# Nanobody variants against a Planctomycetota stress responsive protein

The target is a stress responsive protein from Planctomycetota, or possibly one domain of it.

Target sequence: MLSHAVYFTMKDKGSIKSLIESCRTHLTNHPGVLSFAVGTCASEYDRQVNDRDFDVALEIIFESHAAHDTYQTSDRHQQFIADNAEKWAQVRVFDVDVDTLERN

Starting nanobody, numbered sequentially along the chain: QLQLVESGGGLVQAGGSLRLSCTASGSYIFAGWFRQGPGKEREFVAYIFLDTGSTYYADSVKGRFTISRDNAKNTLYLQMNSLKSEDTAVYYCAALEASRYPSNMVWGKGTRVTVSS

This is the structural model for those sequences.
């Protein structure tokens, strides 16, 4: 089970909404996804430990590394990159081997 | 710091061919070509991913353009065949750098391609 989290800093903040819409269009409904979330920085939480240096976060939990690898090479994922990469200033990626997932 | 230098632009007649080159000074995760035509937004042309060697093309160039890479020279190529007037643009090389974190999208200065009818 793999958690794949991507944090985008946008060149132009006016592109935040379009990136989120593109995530919904191209990155949902992939095989082997247990959880999909996309959103913006909740900047009201501003403690010293809060990293607020991003505009959009994409957080996906895959059932396996194979499901993640299939997603990464999919046509829809490649189209997402083709449509949006020019809008990115910076990208941070965190891949986690999930030890524990508790629901409800 | 990753540097990208394009070359190979020029004037070509419709139906002709041209090869663009992009030499990188360092490592990247993926790289590709974008273009900006007169009065238009910049648009995607082609990508290549280092890990898988996978390639991806805009529908408008499929079957006519080929992206490739020479690993020894750290050089990316765009072979453009059957050129049309609508392919007239400044072509940019872009890459997501691997040599620093957070990874930046890095852009070349561009090379101009003009397709005469």
């Amino acid at each position: 089970m793999l958690s794949h989290a991507v944090y985008f800093t946008m060149k132009d903040k006016g592109s935040i909404k379009s990136l989120i819409e593109s995530c919904r269009t191209h990155l949902t409904n992939h095989p082997g996804v247990l959880s999909f979330a996309v959103g913006t920085c909740a900047s009201e939480y501003d403690r010293q430990v809060n990293d607020r240096d991003f505009d959009v976060a994409l957080e996906i939990i895959f059932e396996s590394h194979a499901a993640h690898d299939t997603y990464q090479t999919s046509d829809r994922h490649q189209q997402f990159i083709a449509d949006n990469a020019e809008k990115w200033a910076q990208v941070r990626v965190f891949d986690v081997d999930v030890d524990t997932l508790e629901r409800n | 710091q990753l540097q990208l230098v394009e070359s190979g632009g020029g004037l070509v007649q419709a139906g002709g061919s041209l090869r663009l080159s992009c030499t990188a000074s360092g490592s990247y995760i993926f790289a590709g070509w974008f273009r900006q035509g007169p009065g238009k937004e910049r648009e995607f042309v082609a990508y290549i991913f280092l890990d898988t060697g996978s390639t991806y093309y805009a529908d408008s160039v499929k079957g006519r353009f080929t992206i490739s890479r020479d690993n020894a020279k750290n050089t990316l190529y765009l072979q453009m065949n059957s050129l049309k007037s609508e392919d007239t643009a400044v072509y940019y090389c872009a890459a997501l750098e691997a040599s620093r974190y957070p990874s930046n999208m890095v852009w070349g200065k561009g090379t101009r391609v003009t397709v005469s009818s």

All structures and binding effects described here are computed rather than measured.

## The helix-facing sheet and the CDR3 loop

Binder Tyr56 packs against target Gln78, Gln79 and Ala82 and hydrogen-bonds to Gln79, while binder Met105 rests on target Ala85 and Trp88. Should Tyr56Thr+Met105Leu go into affinity maturation?

Prediction: No; the pair is expected to undermine binding, so the starting design remains the current lead. Neither new side chain can be placed reliably. Both are shorter and branched and may fit the target's helix less well, though their effects cannot be separated.

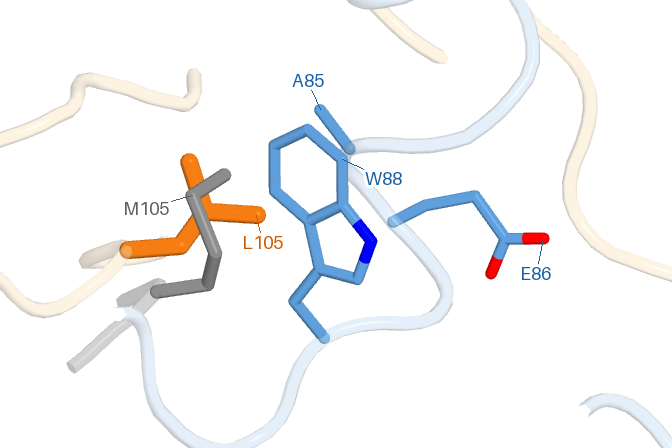
Met105Leu near target Ala85, Glu86 and Trp88, with the old side chain gray, the new one orange and target residues blue. These views use one predicted model apiece and draw its polar contacts as dashes; the discussion ignores those that don't recur across predictions.

Binder Tyr101, in the CDR3 loop, lies against target Arg92. Is Tyr101Gln a gain or a loss?

Prediction: Seemingly neither; computed binding is about the same, and the current lead stays. Glutamine also lies against Arg92, which suggests that the aromatic ring offers nothing special here.

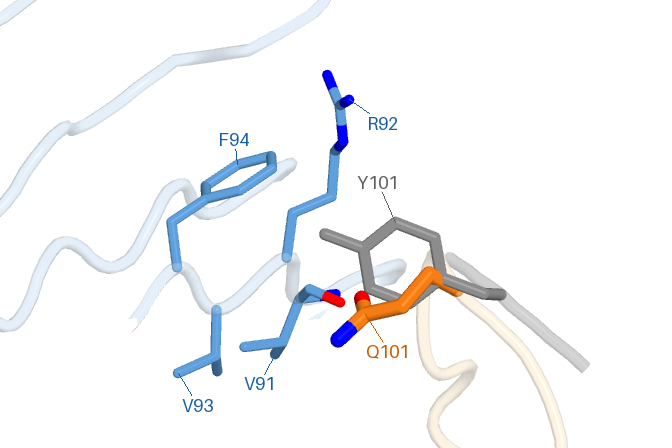
Tyr101Gln beside target Val91, Arg92, Val93 and Phe94.

Tyr101Arg replaces that same tyrosine next to target Arg92. Before it goes on the order sheet, does it hurt binding?

Prediction: No, it is predicted to help, and this variant becomes the current lead. The new arginine makes no lasting contact with the target, so contacts do not explain the gain. Packing on Arg92 from this position appears dispensable.

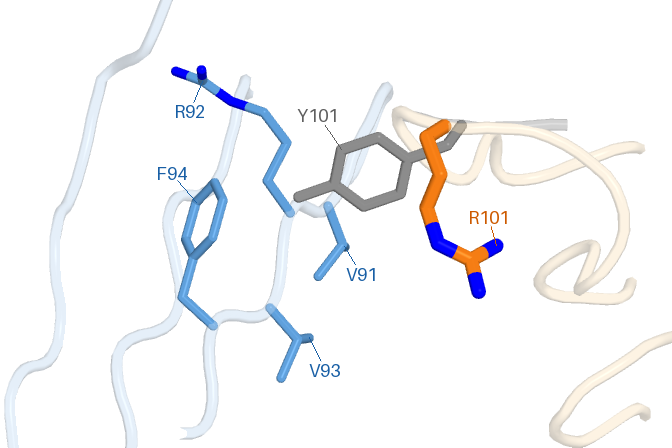
Tyr101Arg beside target Val91, Arg92, Val93 and Phe94.

In the current lead, Phe49 touches target Gln78 and Ile81, and Ser103 shares a backbone-to-backbone hydrogen bond with target Val91. How does binding shift, if at all, with Phe49Trp+Ser103Leu?

Prediction: Modelled binding shifts downward, and the pair is set aside. Trp49 keeps the Ile81 contact and hydrogen-bonds to Gln78, binder Tyr47 gains packing and hydrogen bonds with Gln78, and Leu103 retains the backbone bond. These contacts do not account for the loss; one possibility is that leucine's bulk strains the loop.

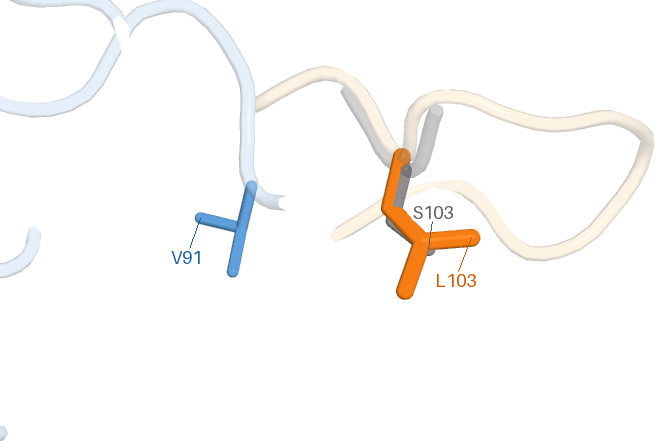
Ser103Leu next to target Val91.

Should Ser103Thr, at the binder residue whose backbone pairs with target Val91, join the maturation round?

Prediction: No; it is expected to weaken binding greatly. The variant has no dependable modelled position on the target. Threonine adds only a methyl group, but a branch so near the backbone may crowd the pairing with the target's strand.

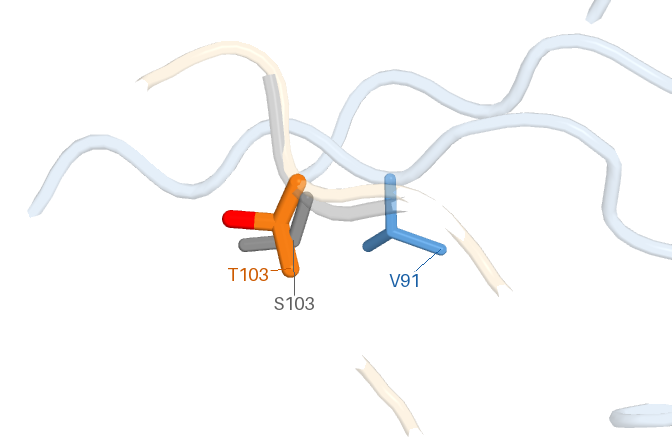
Ser103Thr next to target Val91.

Binder Thr55 only grazes target Gln78, whereas binder Pro102 sits against target Gln90 and Arg92. Would Thr55Gln+Pro102Met count as a gain or a loss?

Prediction: A large computed loss, with the new contacts left uncertain. Proline restricts the backbone, so removing it may loosen the loop beside the target's strand. The mutation at position 55 could also contribute.

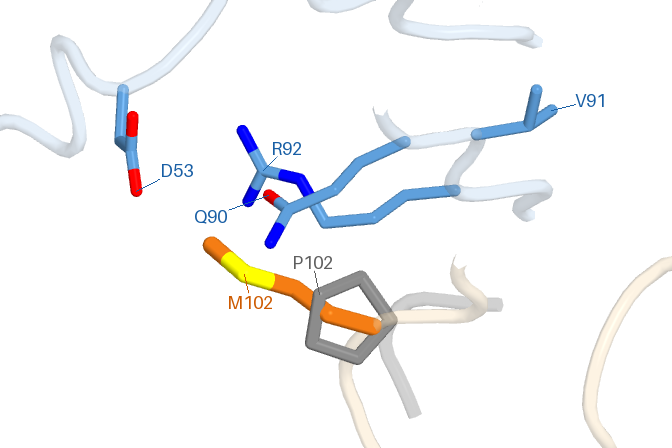
Pro102Met among target Asp53, Gln90, Val91 and Arg92.

Met105 of the current lead packs against target Ala85 and Trp88, and its backbone hydrogen-bonds to that of target Ala89. Would Met105Phe hurt binding?

Prediction: Yes, predicted binding suffers. No trustworthy bound arrangement emerges. Both residues are hydrophobic, so shape is the likelier cause: a rigid ring may not settle where flexible methionine does.

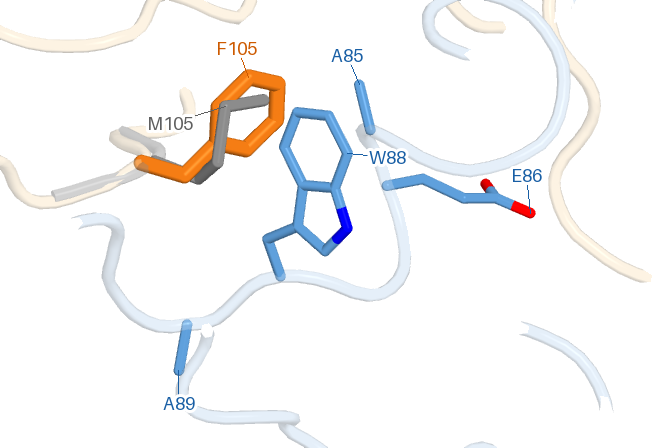
Met105Phe near target Ala85, Glu86, Trp88 and Ala89.

Pro102Met+Ser103Gly replaces both the proline lying on target Gln90 and Arg92 and the serine paired with target Val91. Which way does binding move, if it moves?

Prediction: Sharply downward in the model, leaving Tyr101Arg the only mutation carried so far. Neither new residue can be located with confidence. Losing proline and adding glycine both free the backbone, which may make strand pairing costlier, but neither mutation is tested alone.

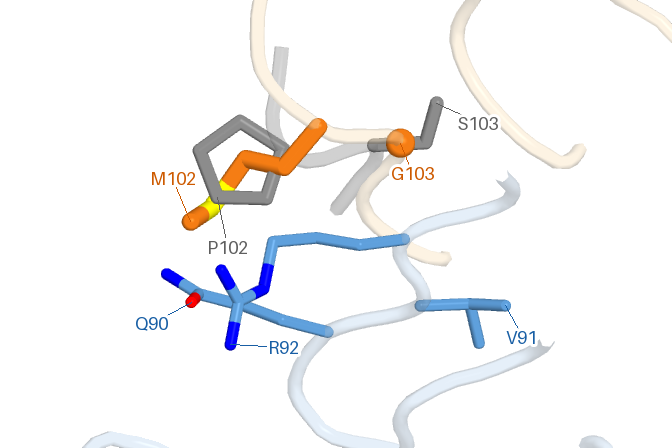
Pro102Met+Ser103Gly opposite target Gln90, Val91 and Arg92.

## Along the target's helix, from Gln78 toward Trp88

Binder Phe49 contacts target Gln78 and Ile81, while binder Tyr56 packs against target Gln79 and Ala82 and hydrogen-bonds to Gln79. Does Phe49Trp+Tyr56Phe belong in the maturation round?

Prediction: Yes; it is expected to boost binding, and both mutations join Tyr101Arg in the current lead. Trp49 hydrogen-bonds to Gln78 and still touches Ile81. Phe56 gives up the Gln79 hydrogen bond but covers Gln78, Gln79 and Ala82. Binder Tyr47 now packs on Gln78 and bonds to its backbone and side chain.

The same network around Gln78 appears with Phe49Trp+Ser103Leu, so tryptophan probably organizes it, and leucine probably caused that earlier loss. The gain here still belongs to the pair.

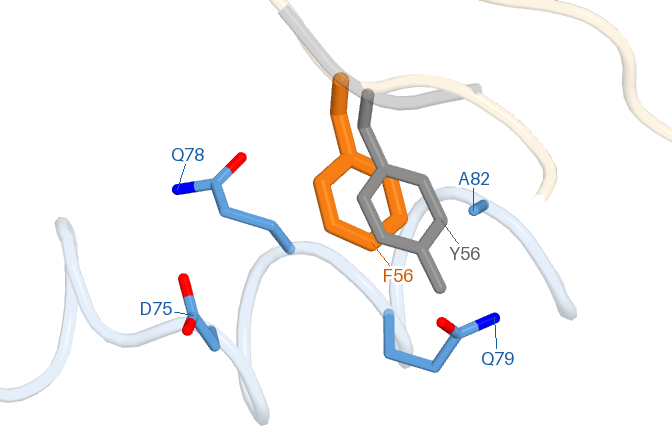
Tyr56Phe facing target Asp75, Gln78, Gln79 and Ala82.

With binder Trp49 now bonded to target Gln78 and resting on target Ile81, is Trp49Tyr a gain or a loss?

Prediction: A large loss in predicted binding. Tyrosine keeps the Ile81 contact but lacks the hydrogen bond. Its hydroxyl can donate one, yet probably sits in the wrong place to stand in for tryptophan's ring NH.

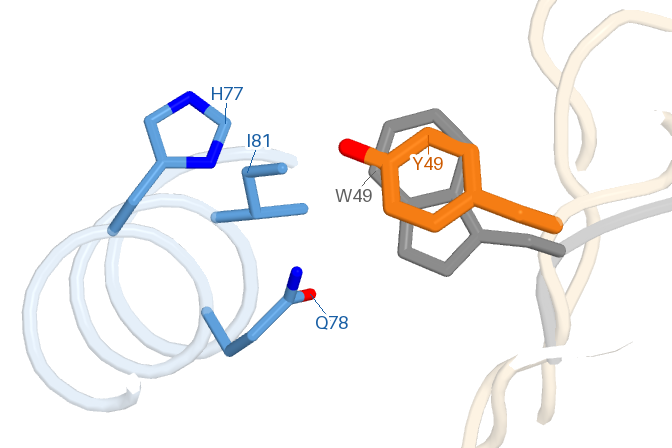
Trp49Tyr by target His77, Gln78 and Ile81.

Binder Met105 still lies on target Ala85 and Trp88, with its backbone bonded to target Ala89. Before Met105Ile is ordered, does it harm binding?

Prediction: Yes, computed binding suffers badly, and how the variant would dock is unclear. Taken with phenylalanine and, less directly, leucine, this suggests that the site prefers a slender, unbranched side chain.

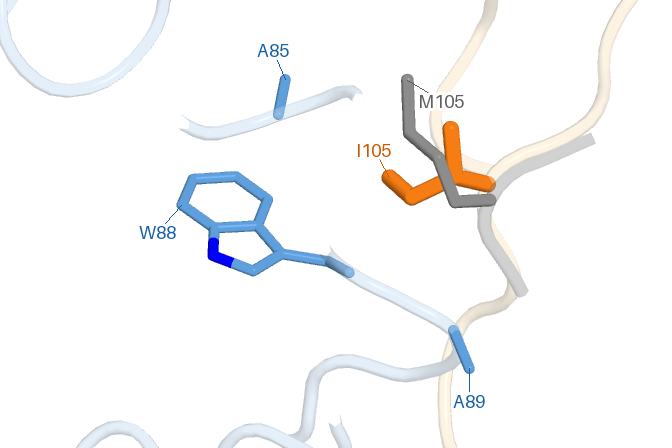
Met105Ile near target Ala85, Trp88 and Ala89.

Binder Phe56 spans target Gln78, Gln79 and Ala82. Does Phe56His shift binding, and in which direction?

Prediction: Modelled binding falls steeply. Histidine touches Gln78 and hydrogen-bonds to it, but loses Gln79 and Ala82. The new bond apparently cannot repay the packing given up by a smaller, more polar ring.

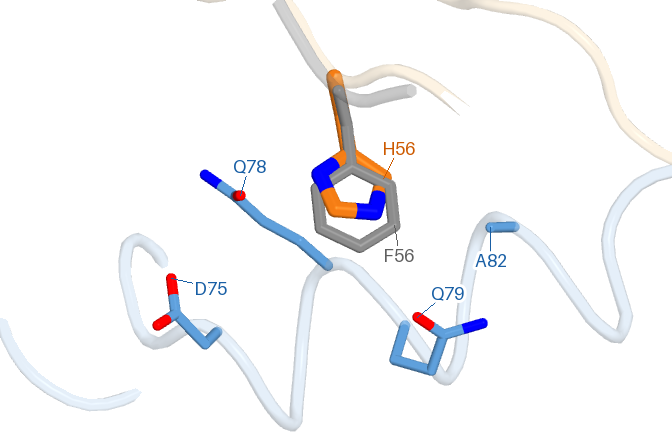
Phe56His facing target Asp75, Gln78, Gln79 and Ala82.

Binder Phe30 nestles against target Ile81, Ala85 and Trp88. Should Phe30His be taken into affinity maturation?

Prediction: No; it is expected to undermine binding severely. The model cannot settle on a placement for this variant. These target residues form a nonpolar patch, where histidine would probably shed water without finding a good polar partner.

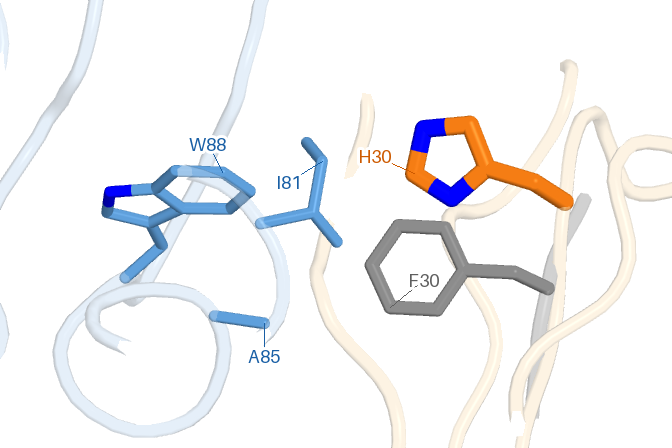
Phe30His against target Ile81, Ala85 and Trp88.

## The edge of CDR3 and the contacts around target Gln78

Binder Arg101 has no stable partner on the target. Is Arg101Gly a gain or a loss?

Prediction: A large computed gain, and Gly101 enters the current lead alongside Trp49 and Phe56. Glycine merely brushes target Val91, so direct contact explains little. Tyrosine and glutamine both lean on target Arg92 and are the least favored here. The loop may sit better with no side chain against the target, and better still with glycine's freedom to turn.

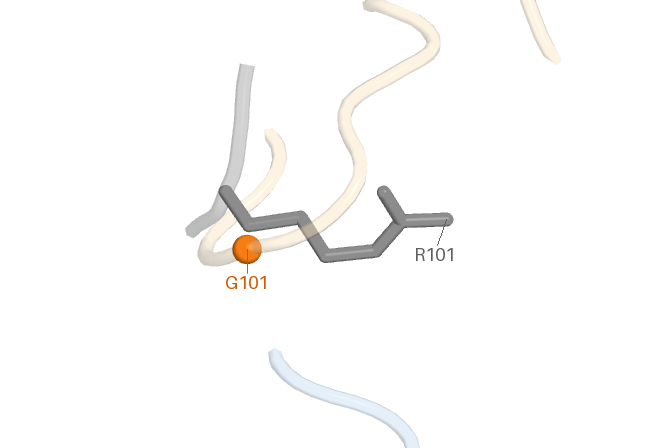
Arg101Gly, with no target residue near enough to be drawn.

Phe56Arg replaces the binder ring that covers target Gln78, Gln79 and Ala82. Would ordering it cost any binding?

Prediction: Yes, binding is predicted to suffer. Arginine reaches both glutamines and hydrogen-bonds to Gln79, but misses Ala82. Binder Trp49 also loses its bond to Gln78, and binder Met105 its contact with target Trp88, suggesting that the ring helps seat the wider interface.

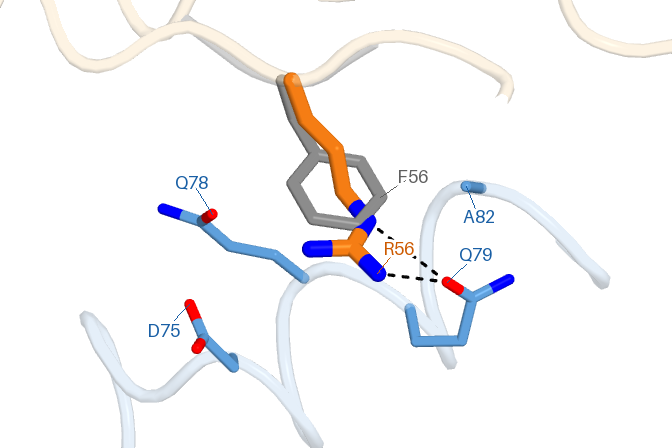
Phe56Arg facing target Asp75, Gln78, Gln79 and Ala82.

How does binding respond, if at all, to Phe56Met, which puts a flexible hydrophobic chain in place of that ring over target Gln78, Gln79 and Ala82?

Prediction: It shifts far downward in the model. Methionine touches the glutamines but not Ala82, and binder Tyr47 and Trp49 lose their hydrogen bonds to Gln78. Hydrophobicity alone seems insufficient: histidine, arginine and methionine all miss the alanine that a six-membered ring reaches.

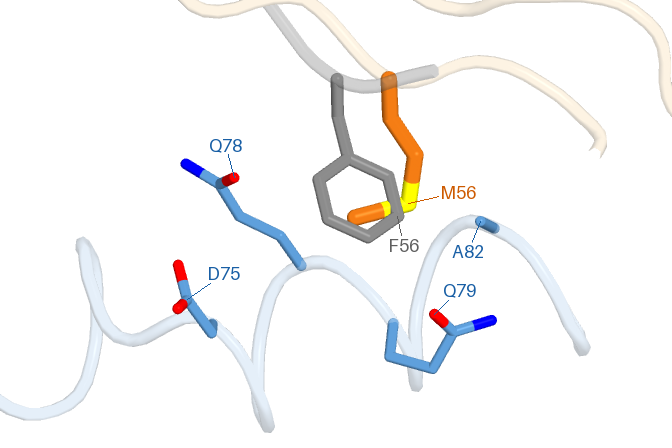
Phe56Met facing target Asp75, Gln78, Gln79 and Ala82.

Binder Trp49 hydrogen-bonds to target Gln78 and leans on target Ile81. Is Trp49Ile one for the maturation round?

Prediction: No; it is expected to weaken binding, and the current lead stands. Isoleucine holds no persistent target contact, probably because it is too short and its side chain cannot hydrogen-bond. The contacts do not explain why the earlier tyrosine costs more.

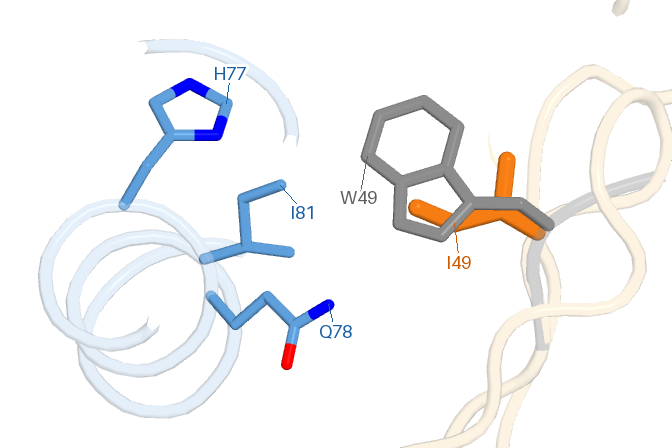
Trp49Ile by target His77, Gln78 and Ile81.

## The whole interface

The best design overall is Phe49Trp+Tyr56Phe+Tyr101Gly. Its interface is modelled with confidence, and it is predicted to bind far better than the starting nanobody.

Final sequence: QLQLVESGGGLVQAGGSLRLSCTASGSYIFAGWFRQGPGKEREFVAYIWLDTGSTFYADSVKGRFTISRDNAKNTLYLQMNSLKSEDTAVYYCAALEASRGPSNMVWGKGTRVTVSS

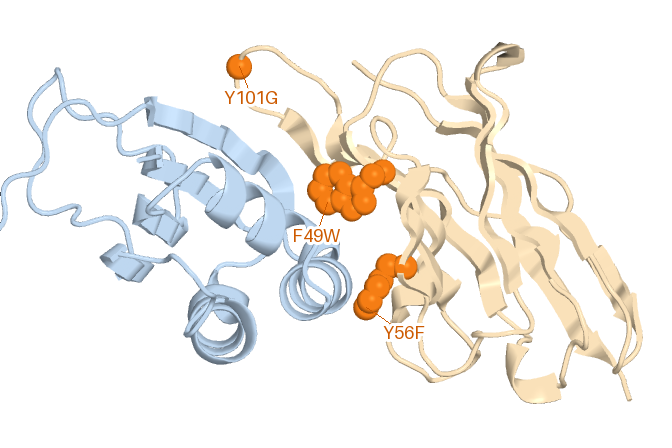
The final complex, with the target pale blue, the binder pale orange and the side chains that differ from the start as orange spheres.

Along the target's helix, the predictions favor aromatic binder residues of particular shapes. Trp49 and Tyr47 hydrogen-bond to target Gln78 while packing on Ile81, Phe56 reaches target Ala82, and Phe30 covers target Ile81 and Ala85. Where the helix ends, they favor unbranched binder Met105 against target Ala85 and Trp88. Binder Phe44 on target Ala82, and binder Phe34 and Trp107 on target Glu86, add contacts that no variant tests.

Along the target's strand, they favor binder Pro102 against target Gln90 and Arg92, a small Ser103 whose backbone pairs with target Val91, and glycine at binder position 101. They disfavor histidine in place of Phe30 or Phe56, nonaromatic residues at 56, smaller replacements for Trp49, branching at 103 or 105, a ring at 105, and combinations that remove Pro102. A new hydrogen bond at position 56 is not predicted to be worth the loss of packing on target Ala82.